# A minibinder for a CENP-V/GFA domain-containing protein

Our target is a CENP-V/GFA domain-containing protein from Pseudomonadota.

The target sequence: MTAKYTGQCLCGEIRYSVDVEPLFAGNCHCKDCQRSSGSAYIPAMLFPEQNVEVSGKAKYFETTADSGKTHSRGFCPNCGSQLFAKFGNFPGMLGIKAGTLDETSLYAPKLDFHVASAAGWDFMDPQLPKKQGAAQG

The starting binder: NPDYYLLMYDLLMKMYQQVLEIREEEGEHDYQKIYELMMEAKRIMEENEGDKEKAFEKLKELFKKNGYSLEIQYDDGNLRVRVRRLN

Computed backbone of the complex, before any changes:
């Protein structure tokens, strides 16, 4: 049975629902994730975009890596909550930030990545596998 | 086993990228089919934790059923993956 993930921004103007399991779930500790969230890391799930129903309109902020790959971060323009990510190297997939879930216990991360960039005060579950850089390679 | 999950996600992402590249060269933009293939691959890896050779053989069978050949080399923590269209 496929779990249903639902969530929203702080003000409730942006809401989403997803009826499939994520391909990936993990914590990103990179510096961009720290700056964009104001936190130690981003808890992220990766879903096929076709399966994500969104009401309300997120605004996106795009960055481009030196490699030419894009990364867009979606947020609520009314309340500032960050909900989504899109990756140029994973078209058709949508990242959802697990702090926006209505039921946060559904978030089941499988690794910590970019841990080489982690803040000194960042506490991590020692049982999760650690990747110094990106989730792959 | 944390090393197995690192291998699994590294392998899944490499297979995703190569299938995506093949399908984009073919003019195909149905990303849902790539997702479905990768979720089945993930299930195979999870069901065969502790037996990498069996997992890899089942992945090759899965890809063949979907019209791809899959080559996997995993030596000393170095993973190399090649996917090709069988048609």
């Amino acid at each position: 049975m496929t779990a249903k993930y639902t969530g929203q921004c702080l003000c409730g103007e942006i809401r989403y629902s997803v009826d499939v399991e994520p391909l990936f779930a993990g914590n990103c500790h990179c510096k961009d994730c720290q700056r964009s969230s104001g936190s130690a890391y981003i808890p992220a799930m990766l879903f096929p975009e076709q399966n994500v129903e969104v009401s309300g309109k997120a605004k996106y902020f795009e960055t481009t890596a030196d490699s030419g790959k894009t990364h867009s971060r979606g947020f609520c323009p009314n309340c500032g909550s960050q909900l989504f990510a899109k990756f140029g190297n994973f078209p058709g997939m949508l990242g959802i930030k697990a702090g926006t879930l209505d039921e946060t216990s559904l978030y089941a991360p499988k690794l910590d990545f970019h841990v080489a960039s982690a803040a000194g005060w960042d506490f991590m579950d020692p049982q999760l596998p650690k990747k110094q850089g990106a989730a792959q390679g | 086993n944390p090393d197995y999950y690192l291998l699994m996600y590294d392998l899944l992402m490499k297979m995703y990228q190569q299938v995506l590249e093949i399908r984009e060269e073919e003019g195909e933009h149905d990303y849902q089919k790539i997702y479905e293939l990768m979720m089945e691959a993930k299930r195979i890896m999870e069901e065969n934790e502790g037996d990498k050779e069996k997992a890899f053989e089942k992945l090759k069978e899965l890809f063949k059923k979907n019209g791809y050949s899959l080559e996997i080399q995993y030596d000393d923590g170095n993973l190399r993956v090649r996917v090709r269209r069988l048609n």

Every structure and outcome here is computed by a structural model, so the effects are plausible but have not been measured.

## Where the binder's helices meet the target

Our first candidate changes L to H at position 6 and L to M at 20 in the binder's first helix, and M to Y at 39 in its second. Together, these mutations are predicted to disfavor binding. Position 6 loses the target's P129, position 20 now only grazes its P91, and position 39 trades its L23 for E21. Weaker nonpolar packing is a plausible cause, and we keep the starting design.

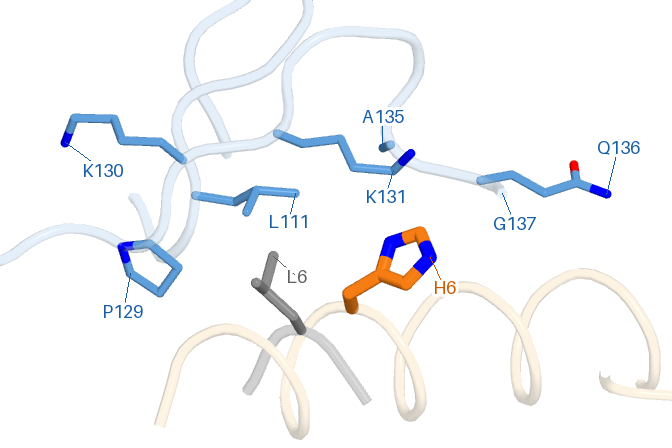
L to H at position 6, with the old side chain gray, the new one orange, and target residues, including P129 and K131, blue. Throughout, dashed lines are the polar contacts of just the one model drawn; the text counts only contacts that most of the models share.

Under D to E at position 10, Y to E at 16 and M to A at 39, predicted binding is worse. The binder's E10 gains a salt bridge to target K131. But position 16 gives up target M93 and a hydrogen bond to the P91 backbone, while the small alanine hardly reaches target L23. Putting a charge beside the target's nonpolar F90 may be part of the cost.

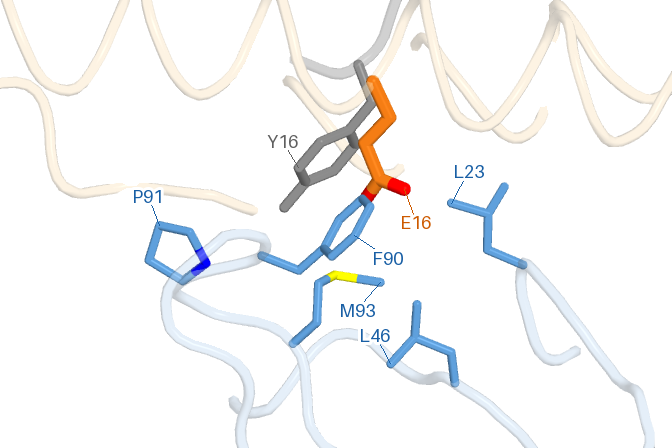
Y to E at position 16, with target L23, F90, P91 and M93.

Next, Y to F at position 35 gives a variant that performs on par with the starting design in the model. Removing the hydroxyl removes a hydrogen bond to the target's E21 backbone, and the ring settles against target P48 and M93. That bond looks dispensable, but with no gain, tyrosine stays.

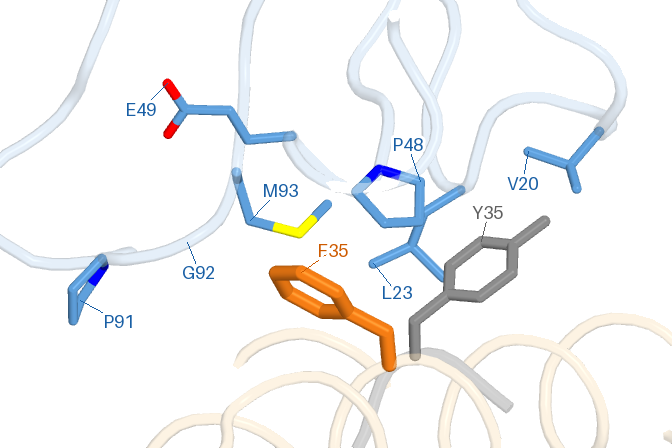
Y to F at position 35, with target V20, L23, P48 and M93.

The short version for Y to K at position 9, E to Q at 24 and K to R at 42: we expect worse binding. Arginine adds a hydrogen bond to the target's P22 backbone, and position 24 remains peripheral. Lysine keeps target F24 but loses K110, so the missing ring, or repulsion between like charges, may outweigh the added bond.

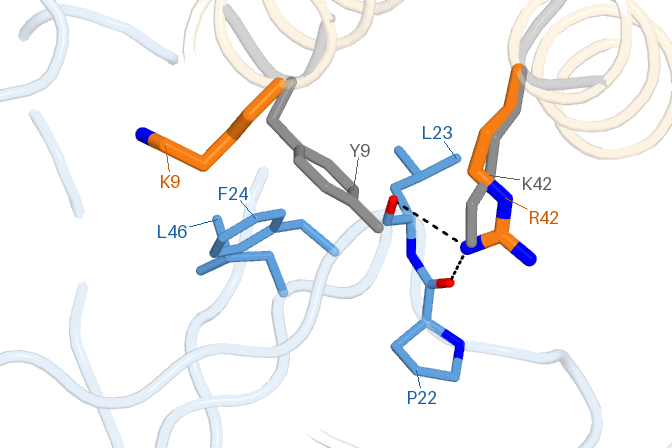
Y to K at position 9 and K to R at 42 near target P22, L23 and F24, with the old binder overlaid on the new pose.

Changing P to Y at position 2, at the start of the first helix, has a neutral influence on computed binding. Tyrosine keeps target P129, reaches L128 and hydrogen-bonds to the K130 backbone. The contacts don't explain why this brings no benefit, and we stay with proline.

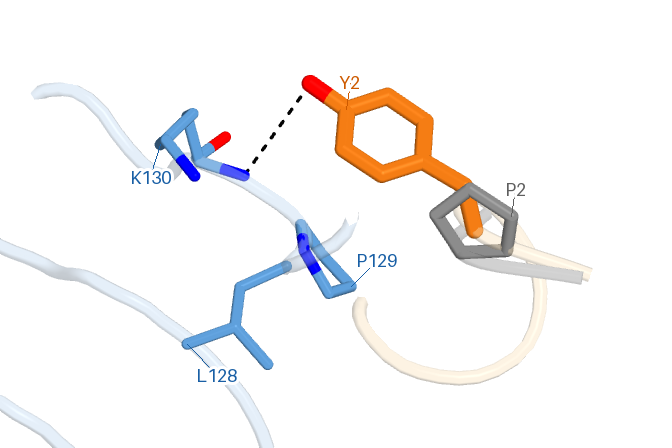
P to Y at position 2, with target L128, P129 and K130.

## Around the target's L23, F24 and F90

With L to Y at position 6, Y to T at 16 and Y to F at 35, modelled binding is essentially unaffected. Position 6 lets go of target P129, threonine touches target L23 and F90, and phenylalanine preserves the old ring's packing. So a smaller, uncharged residue at 16 seems tolerable, at least in this company. We carry none of these forward.

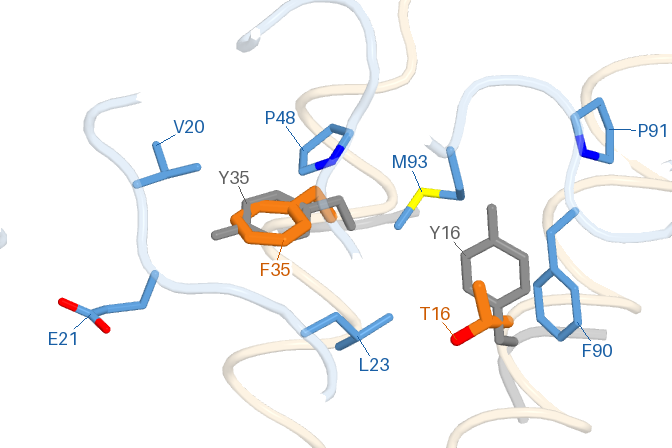
Y to F at position 35 and Y to T at 16, with target V20, L23, P48 and F90.

Now take M to F at position 13. This variant is predicted to perform better than the starting design. Phenylalanine keeps methionine's contacts with target F24, F90 and Q136, and adds A135. A rigid ring probably fills the space by those aromatic target residues better than a flexible chain does. Here a lone mutation earns the credit, and this becomes the best design so far.

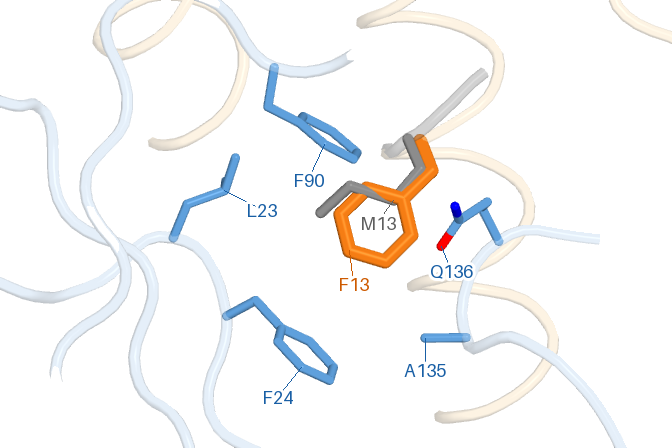
M to F at position 13, with target F24, F90, A135 and Q136.

For Y to F at position 9, L to I at 20 and Y to W at 31, the prediction in brief is worse binding. Each new side chain keeps the same target partners, although the binder's Y35 loses target L23. The contacts offer no clear explanation, and we set these mutations aside.

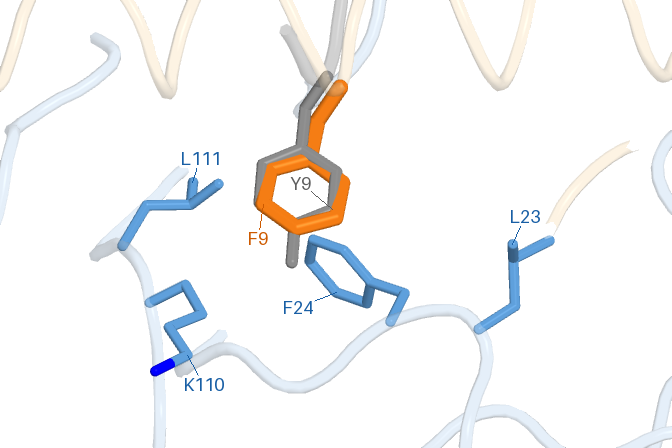
Y to F at position 9, with target F24, K110 and L111.

Changing P to K at position 2, D to E at 3 and Y to W at 9 favors binding in the model. Lysine hydrogen-bonds to the target's P126 backbone and lies along Q127 and P129, while glutamate makes no lasting contact. Tryptophan keeps target F24 and K110 and exchanges L111 for L23. Its broad ring may suit this nonpolar strand, though we cannot separate the contributions. All three join the best design so far.

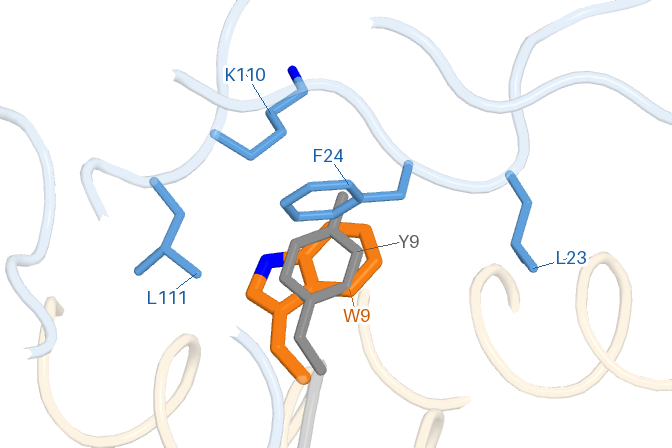
Y to W at position 9, with target L23, F24, K110 and L111.

## The target's P91 loop and the surface near P48

Under Y to R at position 16 and E to D at 24, computed binding is far worse. Arginine hydrogen-bonds to the target's P91 backbone and touches M93, but abandons L23 and F90. Position 24 had little contact to lose. I suspect that a charged group is a poor substitute for a ring on this nonpolar patch.

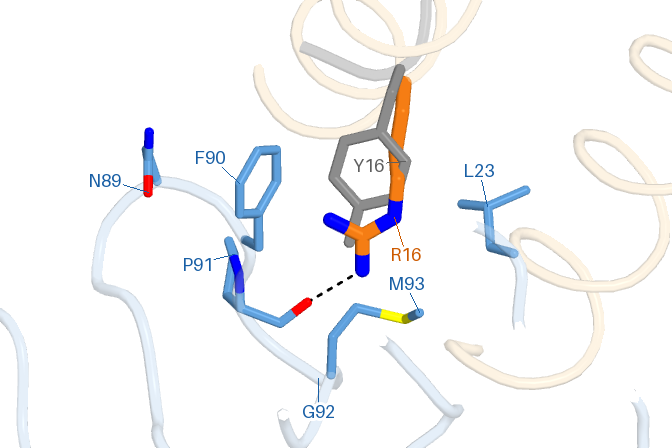
Y to R at position 16, with target L23, F90, P91 and M93.

The candidate with Q to E at position 17 and Y to F at 31 is predicted to perform far worse than the best design so far. Phenylalanine still rests on target P91 and G92. Position 17, however, switches its hydrogen bond from the target's N89 backbone to Q136. Glutamate's charge may be unwelcome there, or the tyrosine hydroxyl may matter; this pair cannot tell us which.

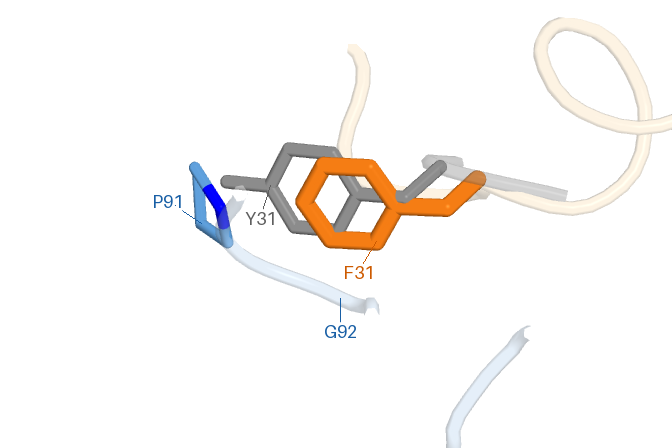
Y to F at position 31, with target P91 and G92.

The short version for K to M at position 14 and Q to Y at 32: better predicted binding. Tyrosine sits against target P48 and Q50, as glutamine did, without the hydrogen bond to N51. Methionine has no stable target contact, but the binder's D10 gains a salt bridge to target K131. Perhaps removing the nearby lysine frees that aspartate, or perhaps position 32 prefers a less polar side chain. We carry both mutations forward.

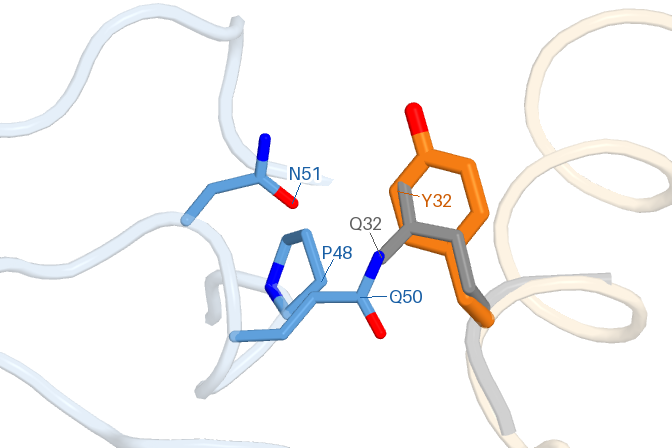
Q to Y at position 32, with target P48, Q50 and N51.

Changing L to M at position 20 and M to P at 38 strongly disfavors modelled binding. Position 20 loses target P91, and the binder's Y31 moves from that loop toward target P48, Q50 and N51. Proline still touches target L23, but it lacks the backbone hydrogen that a helix relies on, so it may distort the second helix.

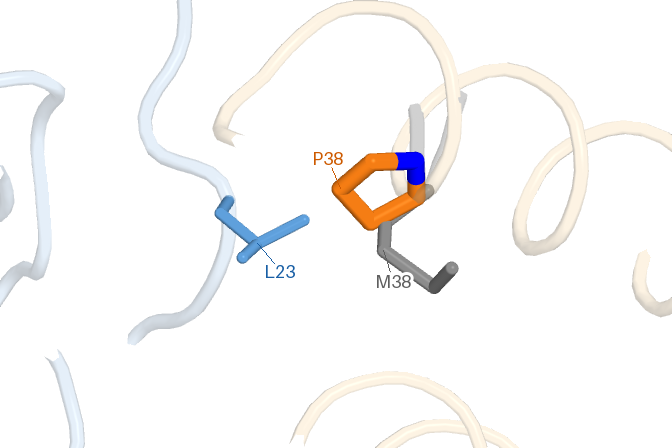
M to P at position 38, with target L23.

With W to Y at position 9 and Y to K at 31, binding is expected to be far worse. Going back to tyrosine gives up target L23. Lysine still reaches target P91 and G92, but offers a flexible, charged chain where there was a flat ring. Lost aromatic surface at either site could be responsible.

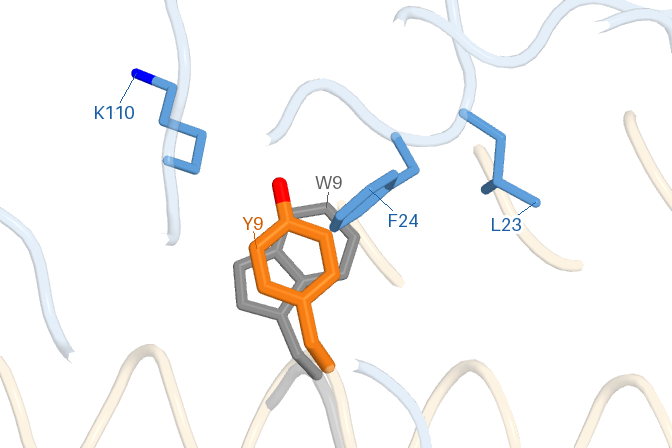
W to Y at position 9, with target L23, F24 and K110.

## Along the target's C-terminal loop

Our next candidate has Y to T at position 5, H to P at 29 and L to I at 86. In the model, it performs on par with the best design so far. Threonine picks up target P129, while the other two sit in binder loops without sustained target contact. The binder's D10 loses its hydrogen bond to target G137. Gains and losses may cancel, and we adopt nothing.

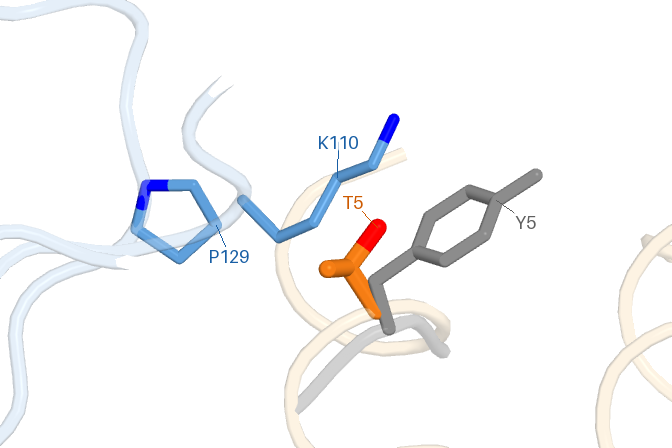
Y to T at position 5, with target K110 and P129.

For L to G at position 6, D to G at 10 and Y to H at 31, the prediction is much worse binding. The glycines surrender packing against target P129 and the salt bridge to K131, though a backbone hydrogen bond to target Q136 appears. Histidine slips off target P91. Glycine also tends to loosen helices, which may compound the losses.

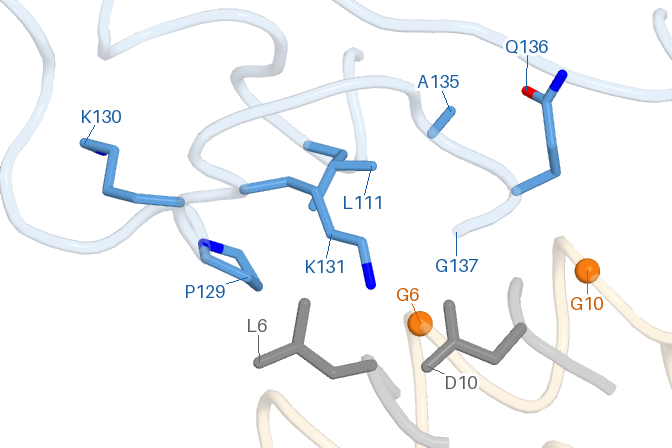
L to G at position 6 and D to G at 10, with target P129, K131, Q136 and G137.

## Back to the target's P48 and L23

Changing Y to L at position 32 has a neutral influence on predicted binding. Leucine holds on to target P48 and loses Q50. That suggests covering the proline is enough here, with no need for an aromatic ring. We keep tyrosine.

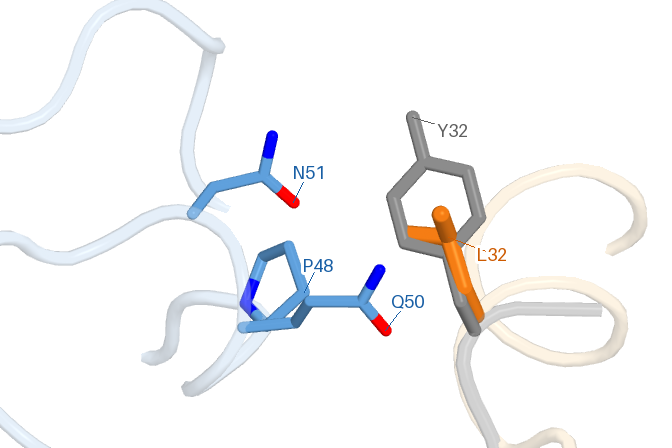
Y to L at position 32, with target P48, Q50 and N51.

Under D to N at position 10, Y to E at 16 and M to I at 39, computed binding is far worse. Asparagine reduces the salt bridge with target K131 to a hydrogen bond, and glutamate loses target L23 while bringing charge next to F90. Either could outweigh the new contacts with target E21, made by the isoleucine and by a salt bridge from the binder's R43.

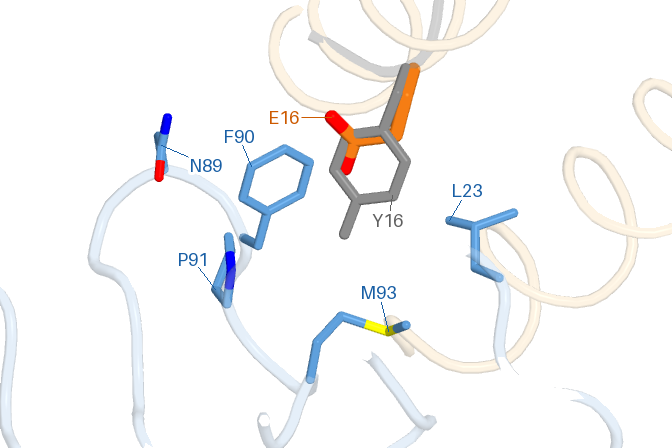
Y to E at position 16, with target L23, F90 and P91.

The variant with M to F at position 38 is predicted to perform about as well as the best design so far. The ring only brushes target L23, where methionine made firmer contact. Close packing at this spot may not be essential, but nothing is gained, so methionine stays.

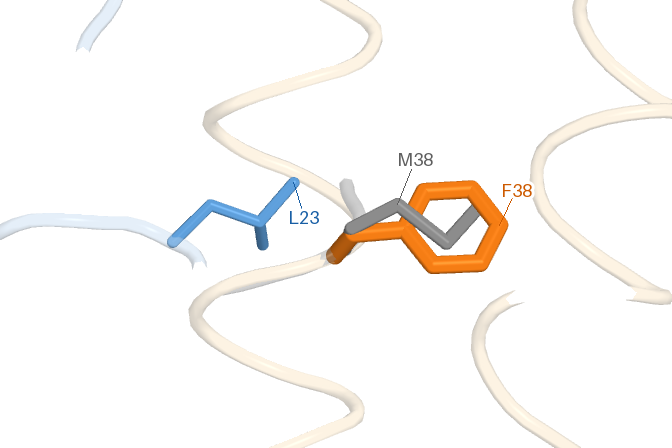
M to F at position 38, with target L23.

## The interface as a whole

The best design overall carries P to K at position 2, D to E at 3, Y to W at 9, M to F at 13, K to M at 14 and Q to Y at 32. It is predicted to bind far better than the starting design.

Its sequence: NKEYYLLMWDLLFMMYQQVLEIREEEGEHDYYKIYELMMEAKRIMEENEGDKEKAFEKLKELFKKNGYSLEIQYDDGNLRVRVRRLN

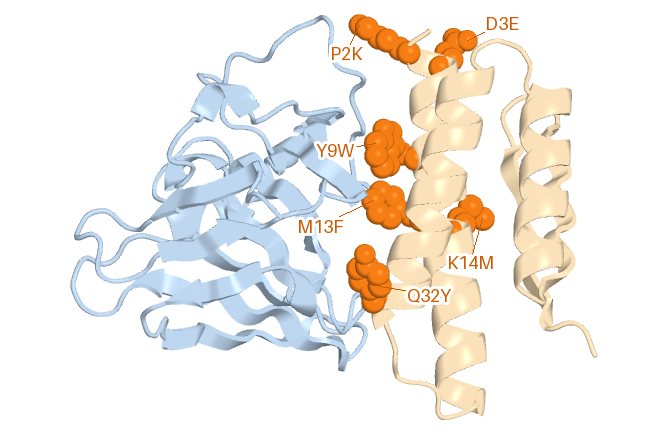
The whole final complex, with the target pale blue, the binder pale orange, and side chains that differ from the start as orange spheres.

So what does this target want? The predictions favor broad nonpolar cover over its L23, F24 and F90, supplied by the binder's W9, F13 and Y16. Of these, phenylalanine at 13 has the cleanest evidence. Along the target's C-terminal loop, the favored design has lysine at binder position 2, leucine at 6, and aspartate at 10 to pair with target K131. At the target's N89 to G92 loop, it keeps the binder's Q17 for a backbone hydrogen bond and L20 and Y31 for packing, although these positions only ever change alongside others.

On the binder's second helix, the predictions allow some freedom: tyrosine or leucine at 32 and tyrosine or phenylalanine at 35 can cover target P48, while the methionines at 38 and 39 lie against target L23.

The predictions argue against charge at binder position 16, lysine at 9, replacing the tyrosine at 31, and glycine or proline in the middle of the contacting helices, though each warning comes from combined mutations. Above all, they favor keeping the nonpolar patch covered, since an extra hydrogen bond or salt bridge repeatedly fails to rescue candidates that give up packing there.